The starting design is a nanobody (VHH) set against a PhnB-like domain-containing protein from Bacillota.

Target: MPILIPTFNFSGKCEEALKLYQKAFDAKLLCMLRYSDADKRDYHWELTEEQKKYVYHSELLIGNQRIMLSDNIDVPFMTSYATFLTVIFDTKEEVQKAYDVLKENSTTIYPLDSTTYSSCRVVFIDKFGFRWGLMTEQTER

Starting design: QVQLVESGGGLVQVGGSLRLSCVVSGSPNVVFETGWYRQAPGKRREMVADINAFGDTKYAGSVKGRFTISRDNAKKTSYLQMNNVKPEDTGVYYCRLDFLEPYWGQGTQVTVSS

Computed backbone of the complex, before any changes:
């Protein structure tokens, strides 16, 4: 049975993102491995001292969903907004808390507001360039 | 299969020192949150020290300043350095590895005598 795991790539900012996402989502850090501790057979270049501190592999648990995060330092990459993650919360207060943590240096797409299908929704691009939707699935009735 | 094996327990006099080790085998080559817990006879198991995957540490108030948790990632080994031990430190010490679910070692006995 396959398991789908969202995966995030960073350019040296992965540890910062891990800490920010832990705070935003009350996420649990499941594991982490820095390049300095990684098997040299898994990469093909000489690491700088700065790169040795970067994250080779990590996992967070958001609710019951594992996500993978790492620094991809061997090739350039670019973000795309066509695919993004939506995080569903039980309450408006949880949406607000997560957004308050993530909104610094973010770019808003749809401001925090209600819709016909959600009592509280915001869509934005965070400081690392990743698009998020944060919302409830219930309306205020 | 993940296995945790504690060692280093034994008899130690009040005010003395002891170093516990926990070797992890059968796990992926990543760093997990690990901790040390203890259980005295007739009491529940309690947290003593914890080190998360970033390396941040946390201690029970009763041992803060006396005990130090550390880890050697290359050896997949967690350590608990116990200094200035007290009679209330007597108990079975368990290593814990935390992932989706916790893994526990079999425990090692520490006995503090006067």
């Amino acid at each position: 049975m396959p398991i789908l795991i969202p995966t995030f790539n960073f350019s040296g900012k992965c540890e910062e993102a891990l800490k920010l996402y832990q705070k935003a989502f009350d996420a649990k850090l499941l594991c982490m491995l820095r390049y300095s501790d990684a098997d040299k057979r898994d990469y093909h270049w000489e690491l700088t001292e700065e790169q040795k501190k970067y994250v080779y592999h990590s996992e967070l648990l958001i609710g019951n969903q594992r996500i993978m995060l790492s620094d991809n330092i061997d090739v350039p990459f670019m973000t795309s907004y066509a695919t993004f993650l939506t995080v569903i919360f039980d309450t408006k207060e949880e949406v607000q808390k997560a957004y308050d943590v993530l909104k610094e240096n973010s770019t808003t797409i749809y401001p925090l507001d209600s819709t016909t299908y959600s009592s509280c929704r915001v869509v934005f691009i965070d400081k690392f360039g990743f698009r998020w939707g944060l919302m409830t699935e219930q309306t205020e009735r | 299969q993940v296995q945790l094996v504690e060692s280093g327990g034994g008899l130690v006099q009040v005010g003395g020192s002891l170093r516990l080790s926990c070797v992890v085998s059968g796990s992926p080559n990543v760093v997990f949150e690990t901790g040390w817990y203890r259980q005295a006879p007739g009491k529940r198991r309690e947290m003593v020290a914890d080190i998360n995957a970033f390396g941040d540490t946390k201690y029970a108030g009763s041992v803060k300043g006396r005990f130090t948790i550390s880890r050697d990632n290359a050896k997949k080994t967690s350590y608990l350095q116990m200094n200035n031990v007290k009679p209330e430190d007597t108990g079975v010490y368990y290593c814990r590895l935390d992932f989706l679910e916790p893994y526990w070692g079999q425990g090692t006995q520490v006995t503090v005598s006067s």

Residues are numbered sequentially along each chain, not by an antibody scheme. Every structure and every effect on binding here is computed, not measured in a laboratory.

The binder sits along the target's strand from K28 to R34. In CDR1, V30 and F32 rest on the target's C31, and V31 forms a backbone-to-backbone hydrogen bond with its M32. In CDR2, A53 meets the target's L29, while F54 reaches L29 and the helix residues E15, L18 and K19. In CDR3, D98 and F99 engage the target's K28, F99 also touches L30, and L100 lies against L30, L61 and R66. The binder's framework residue N73 hydrogen-bonds to the target's D37. This design is the current lead as we begin.

## Asparagine at 100

Q: If we change L to N at position 100, in CDR3, would the design bind better than the current lead?

A: Probably not; it is predicted to fall far short. Leucine lies against the target's L30, L61 and R66, whereas asparagine yields no reliable bound arrangement. A polar amide seems a poor partner for this largely greasy patch.

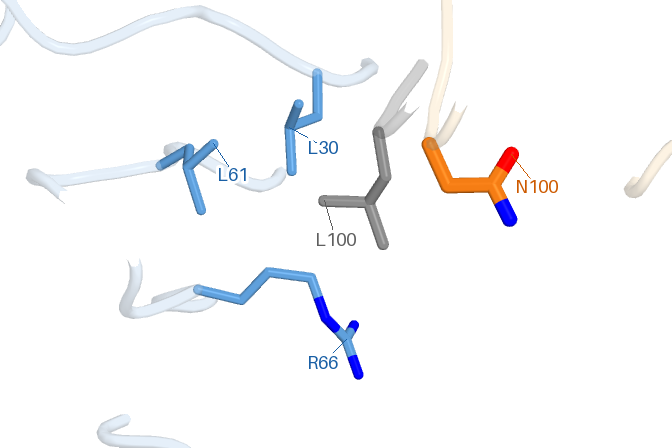
L to N at position 100 beside the target's L30, L61 and R66, with the old side chain gray, the new one orange and target residues blue. Throughout, dashed lines are the polar contacts of just the one model drawn; only those that persist from model to model count as bonds in the text.

## Aspartate at 100

Q: What would you expect from L to D at position 100?

A: Expect much weaker binding. Aspartate could in principle pair with the target's R66, but no dependable complex emerges. Putting a charge against the target's L30 and L61 probably costs more than such a pairing could repay.

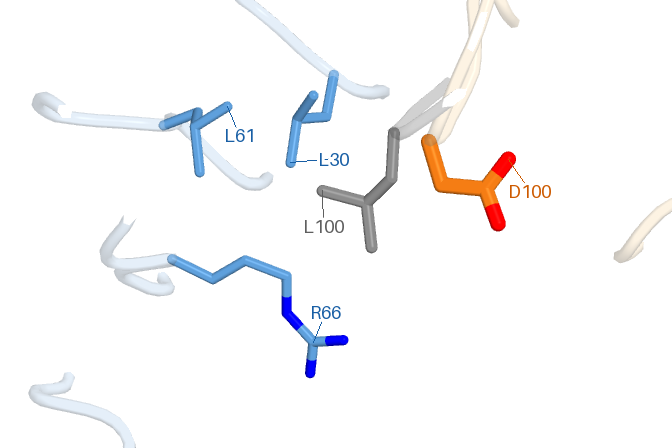
L to D at position 100, near the target's L30, L61 and R66.

## Isoleucine at 54

Q: Is it fair to say that F to I at position 54, in CDR2, outperforms the current lead?

A: No, it is predicted to underperform. Phenylalanine spans the target's E15, L18, K19 and L29; isoleucine keeps only L29. Both are hydrophobic, so the ring's reach toward the helix appears to matter.

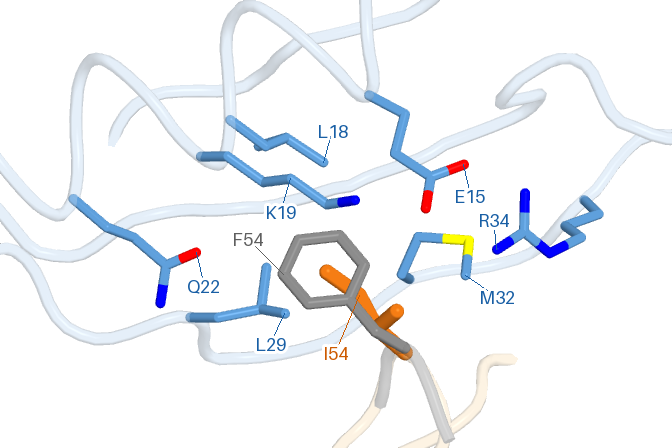
F to I at position 54, with the target's E15, L18, K19 and L29.

## Methionine at 29

Q: Could N to M at position 29, in CDR1, give the binder a tighter hold?

A: No, the predicted hold is far looser. Asparagine only grazes the target's L33 and D37, yet with methionine the binder finds no convincing placement. Such faint contacts do not explain the loss; asparagine may help shape the loop.

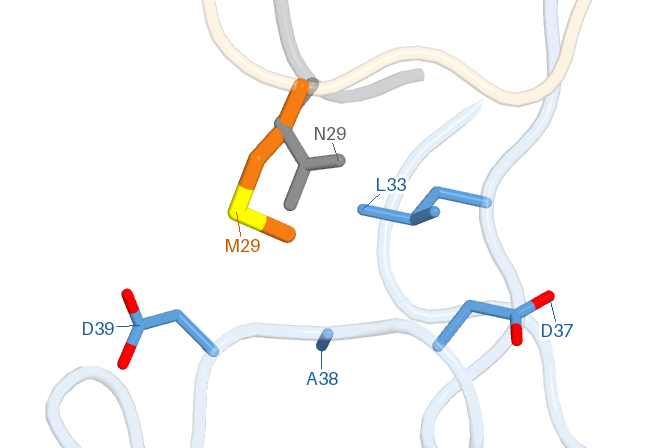
N to M at position 29, laid onto the earlier design's pose near the target's L33 and D37.

## Proline at 53

Q: With A to P at position 53, in CDR2, would the complex be more or less stable?

A: More stable, by prediction. Alanine touches only the target's L29, while proline meets L29, C31 and M32, and the binder's F54 also gains M32. Proline restricts the backbone and may steady the loop against the strand. This design becomes the current lead.

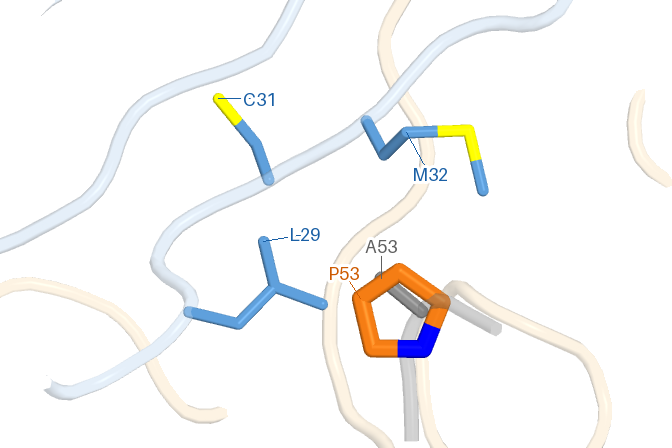
A to P at position 53, with the target's L29, C31 and M32.

## Positions 31, 98 and 100

Q: Would V to G at position 31, D to Q at 98 and L to Q at 100 together beat the current lead?

A: Probably not; predicted binding falls far short. No trustworthy arrangement replaces the old backbone bond to the target's M32, salt bridge to K28 and packing around L30. Glycine adds flexibility, and the glutamines remove a charge and a hydrophobic side chain. We cannot apportion the loss, though it echoes the other polar changes at 100.

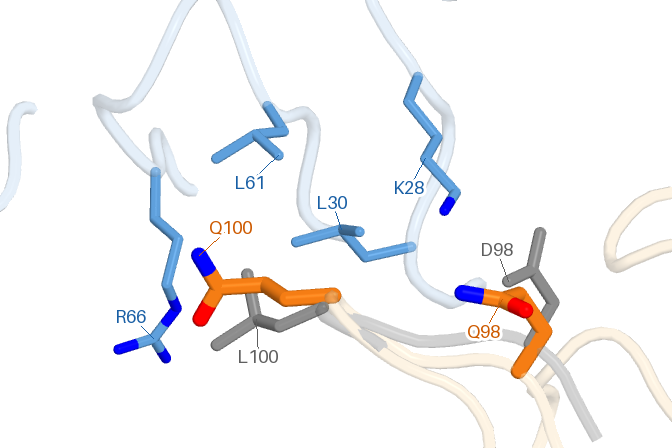
L to Q at position 100 and D to Q at 98, with the target's K28, L30, L61 and R66.

## Positions 53, 54 and 56

Q: What would you expect from P to A at position 53, F to L at 54 and D to E at 56, all in CDR2?

A: Weaker binding, most likely. Alanine here keeps proline's partners, but leucine loses the target's L18. E56 brushes the target's K19, where aspartate had no steady contact, and the binder's V30 gains the target's L33. Losing proline's stiffness or phenylalanine's ring could each contribute.

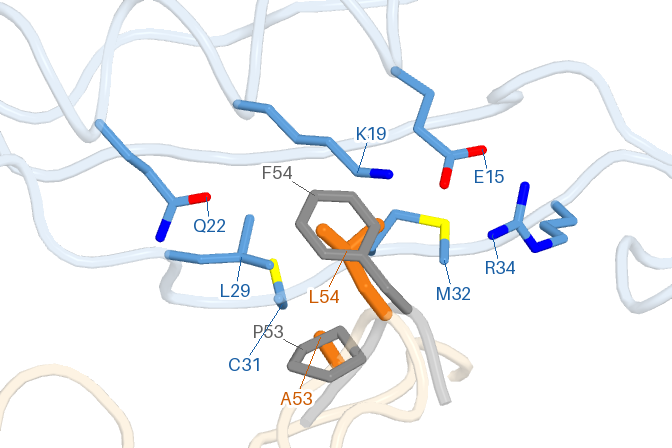
F to L at position 54 and P to A at 53, with the target's E15, K19, L29, C31 and M32.

## Aspartate at 99

Q: Does F to D at position 99, in CDR3, outperform the current lead?

A: No, it is computed to bind less well. The hydrogen bond from the binder's backbone to the target's K28 survives, but the packing against L30 goes. A short, charged side chain apparently cannot replace a ring on that leucine.

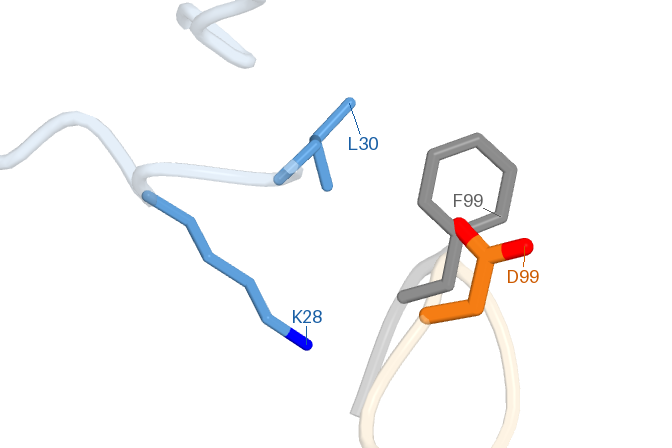
F to D at position 99, with the target's K28 and L30.

## Isoleucine at 53

Q: Could P to I at position 53 tighten the hold?

A: No, expect a looser hold. Isoleucine still meets the target's L29, C31 and M32, and the binder's V30 gains L33, but its F54 loses the target's L18. The branched side chain may nudge that neighboring ring, which suggests proline offers shape more than bulk.

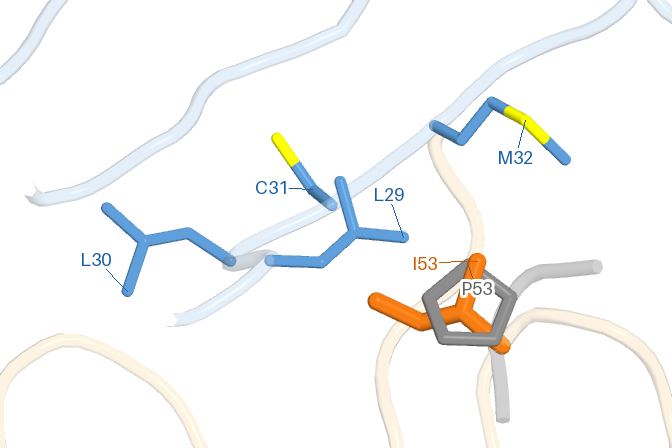
P to I at position 53, with the target's L29, C31 and M32.

## Proline at 32

Q: Would F to P at position 32, in CDR1, make the complex more or less stable?

A: Less stable, as modelled. Phenylalanine rests on the target's C31, while proline only skims L30 and C31. The binder's F99 picks up C31, but its L100 loses the target's L61. Removing the ring seems to disturb the packing of CDR3 as well.

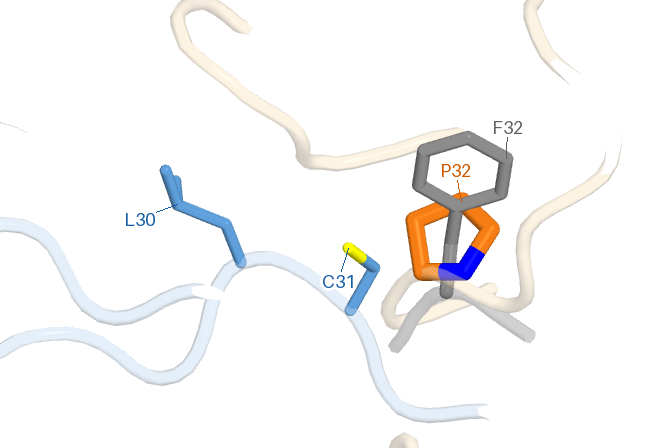
F to P at position 32, with the target's L30 and C31.

## Tyrosine at 99

Q: If we change F to Y at position 99, would the design beat the current lead?

A: Most likely, yes, on predicted binding. Tyrosine keeps the backbone bond to the target's K28 and the packing on L30, and adds a hydrogen bond to E59. Its hydroxyl plausibly gains a polar partner without sacrificing the ring's fit. This design, which retains P53, becomes the current lead.

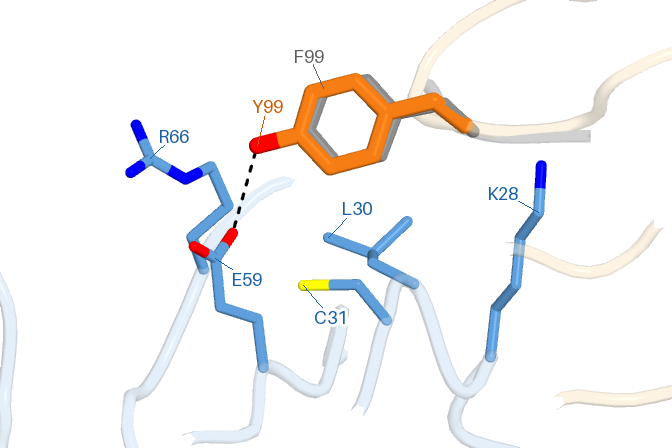
F to Y at position 99, with the target's K28, L30 and E59.

## Tyrosine at 32

Q: What would you expect from F to Y at position 32?

A: Expect roughly unchanged binding. Either ring lies on the target's C31, and the added hydroxyl finds no new target partner, which probably explains the tie. The current lead keeps F32.

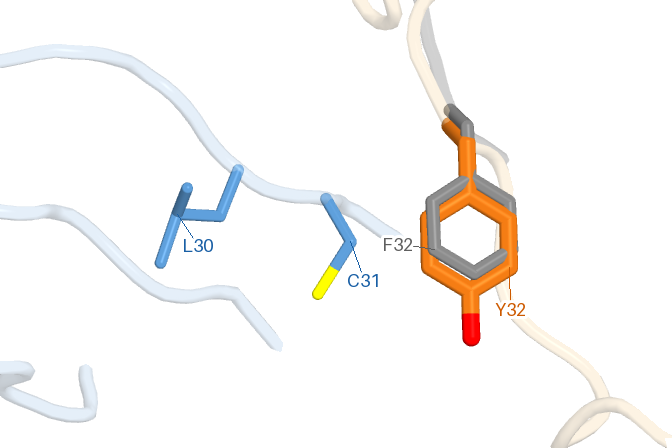
F to Y at position 32, with the target's L30 and C31.

## Positions 32, 54 and 100

Q: Do F to Y at position 32, F to V at 54 and L to S at 100 together outperform the current lead?

A: No, they are predicted to underperform by a wide margin. Y32 stays on the target's C31, but V54 keeps only M32 and S100 scarcely reaches L30; the binder's V30 gains L33. Since Y32 alone makes little difference, the two smaller side chains are the likely cause.

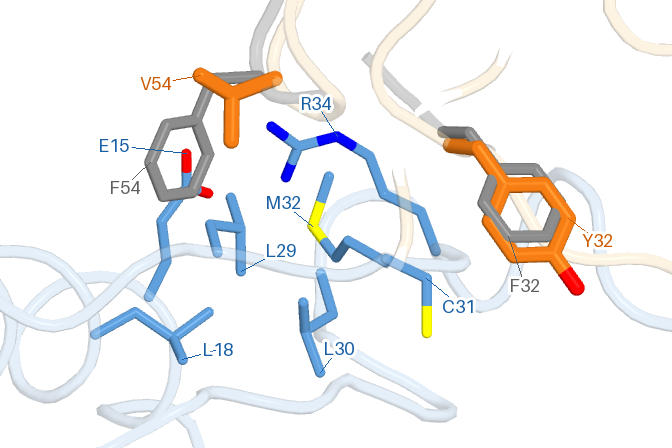
F to V at position 54 and F to Y at 32, with the target's E15, L18, L29, C31 and M32.

## Tryptophan at 99

Q: Could Y to W at position 99 give a tighter hold?

A: No, the modelled hold is looser. Tryptophan retains the backbone bond to the target's K28 but gives up L30 and E59, and the binder's L100 loses the target's L61. The double ring appears too large to sit as tyrosine does.

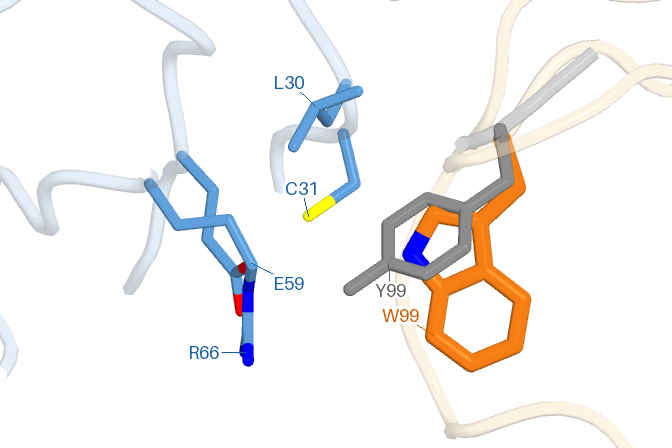
Y to W at position 99, with the target's L30, E59 and R66.

## Positions 32, 98 and 99

Q: With F to L at position 32, D to P at 98 and Y to F at 99, is the complex more or less stable?

A: Much less stable, by prediction, with no credible bound structure. The changes remove a ring from the target's C31, the charge facing K28 and the hydroxyl bonded to E59. Earlier leads carry F99, so suspicion falls mainly on the other changes, though neither is tested alone.

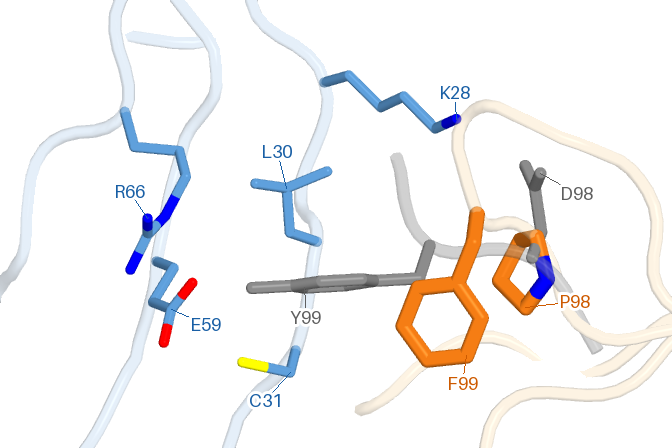
Y to F at position 99 and D to P at 98, laid onto the earlier design's pose near the target's K28, L30 and E59.

## Positions 29, 53 and 54

Q: Would N to L at position 29, P to K at 53 and F to L at 54 beat the current lead?

A: Probably not; expected binding falls far short, and the binder's placement is uncertain. Lysine brings charge to where proline meets the target's L29, C31 and M32, F54's ring leaves the helix, and N29 again turns hydrophobic. Any of these could be responsible.

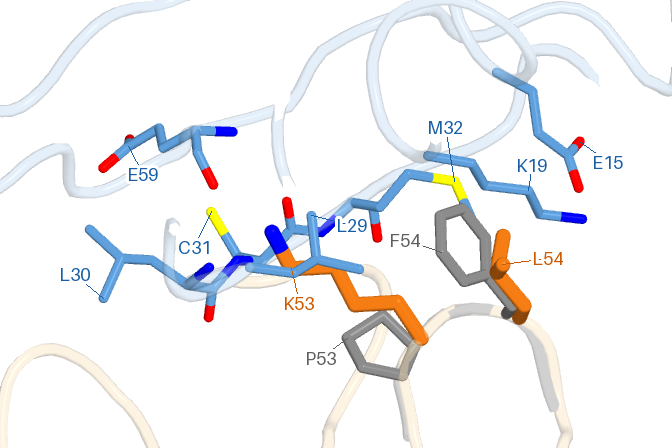
F to L at position 54 and P to K at 53, laid onto the earlier design's pose near the target's K19, L29, C31 and M32.

## Tryptophan at 31

Q: What would you expect from V to W at position 31, in CDR1?

A: Weaker binding, probably. Tryptophan keeps the backbone bond to the target's M32, lies against M32, L33 and D37, and hydrogen-bonds to D37. The binder's V30 gains L33, while its N73 switches to bonding with the backbone of the target's D37. These richer contacts do not explain the decline.

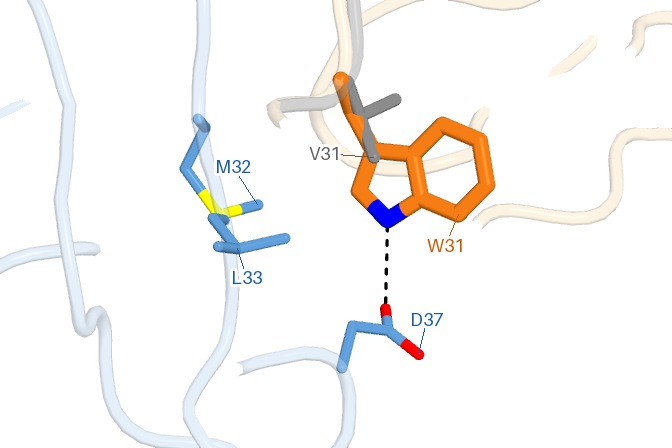
V to W at position 31, with the target's M32, L33 and D37.

## Positions 28, 32 and 52

Q: Do P to R at position 28, F to Y at 32 and N to D at 52 together outperform the current lead?

A: Yes, they are predicted to. In CDR1, R28 forms a salt bridge with the target's E59, where proline had no steady contact, and Y32 stays on C31. Position 52, in CDR2, has no lasting target contact before or after. The new charge pair is a plausible explanation, but no design isolates it. All three changes join the current lead.

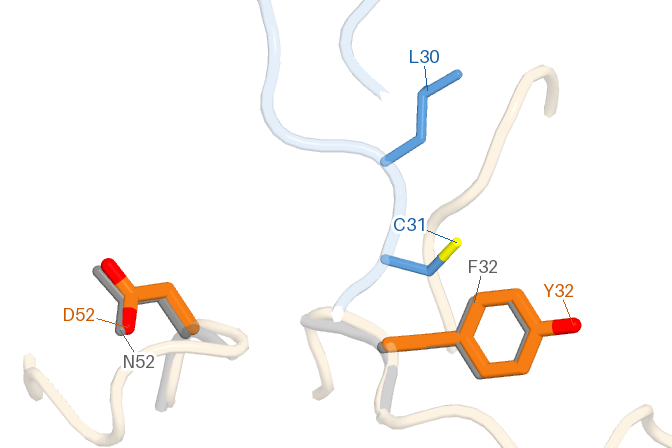
F to Y at position 32 and N to D at 52, with the target's L30 and C31.

## What this target wants

The best design overall carries R28, Y32, D52, P53 and Y99. It is predicted to bind far better than the start, with a confidently modelled interface.

Final design: QVQLVESGGGLVQVGGSLRLSCVVSGSRNVVYETGWYRQAPGKRREMVADIDPFGDTKYAGSVKGRFTISRDNAKKTSYLQMNNVKPEDTGVYYCRLDYLEPYWGQGTQVTVSS

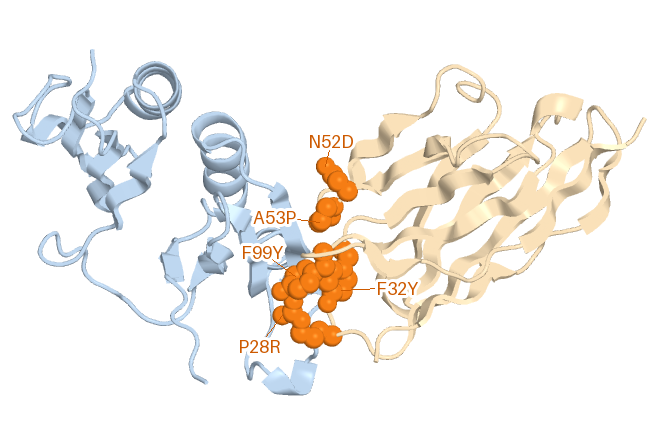
The whole final complex, with the target pale blue, the binder pale orange and the side chains that differ from the start as orange spheres.

The predictions favor a binder that covers the target's strand with closely fitting hydrophobic side chains: leucine at 100 against L30 and L61, phenylalanine at 54 bridging strand and helix, proline at 53 beside L29, C31 and M32, and phenylalanine or tyrosine at 32 on C31.

Around that core, they favor tyrosine at 99, which meets both the target's L30 and E59. Arginine at 28, also facing E59, and aspartate at 98, facing K28, look useful, although both are changed only in combination. The binder's V31 and N73 keep their hydrogen bonds to the target's M32 and D37.

The predictions disfavor polar residues at 100, smaller aliphatic ones at 54, isoleucine at 53, proline at 32, aspartate at 99, tryptophan at 31 or 99, and hydrophobic replacements for the binder's N29. On this surface, fit appears to matter more than added bulk.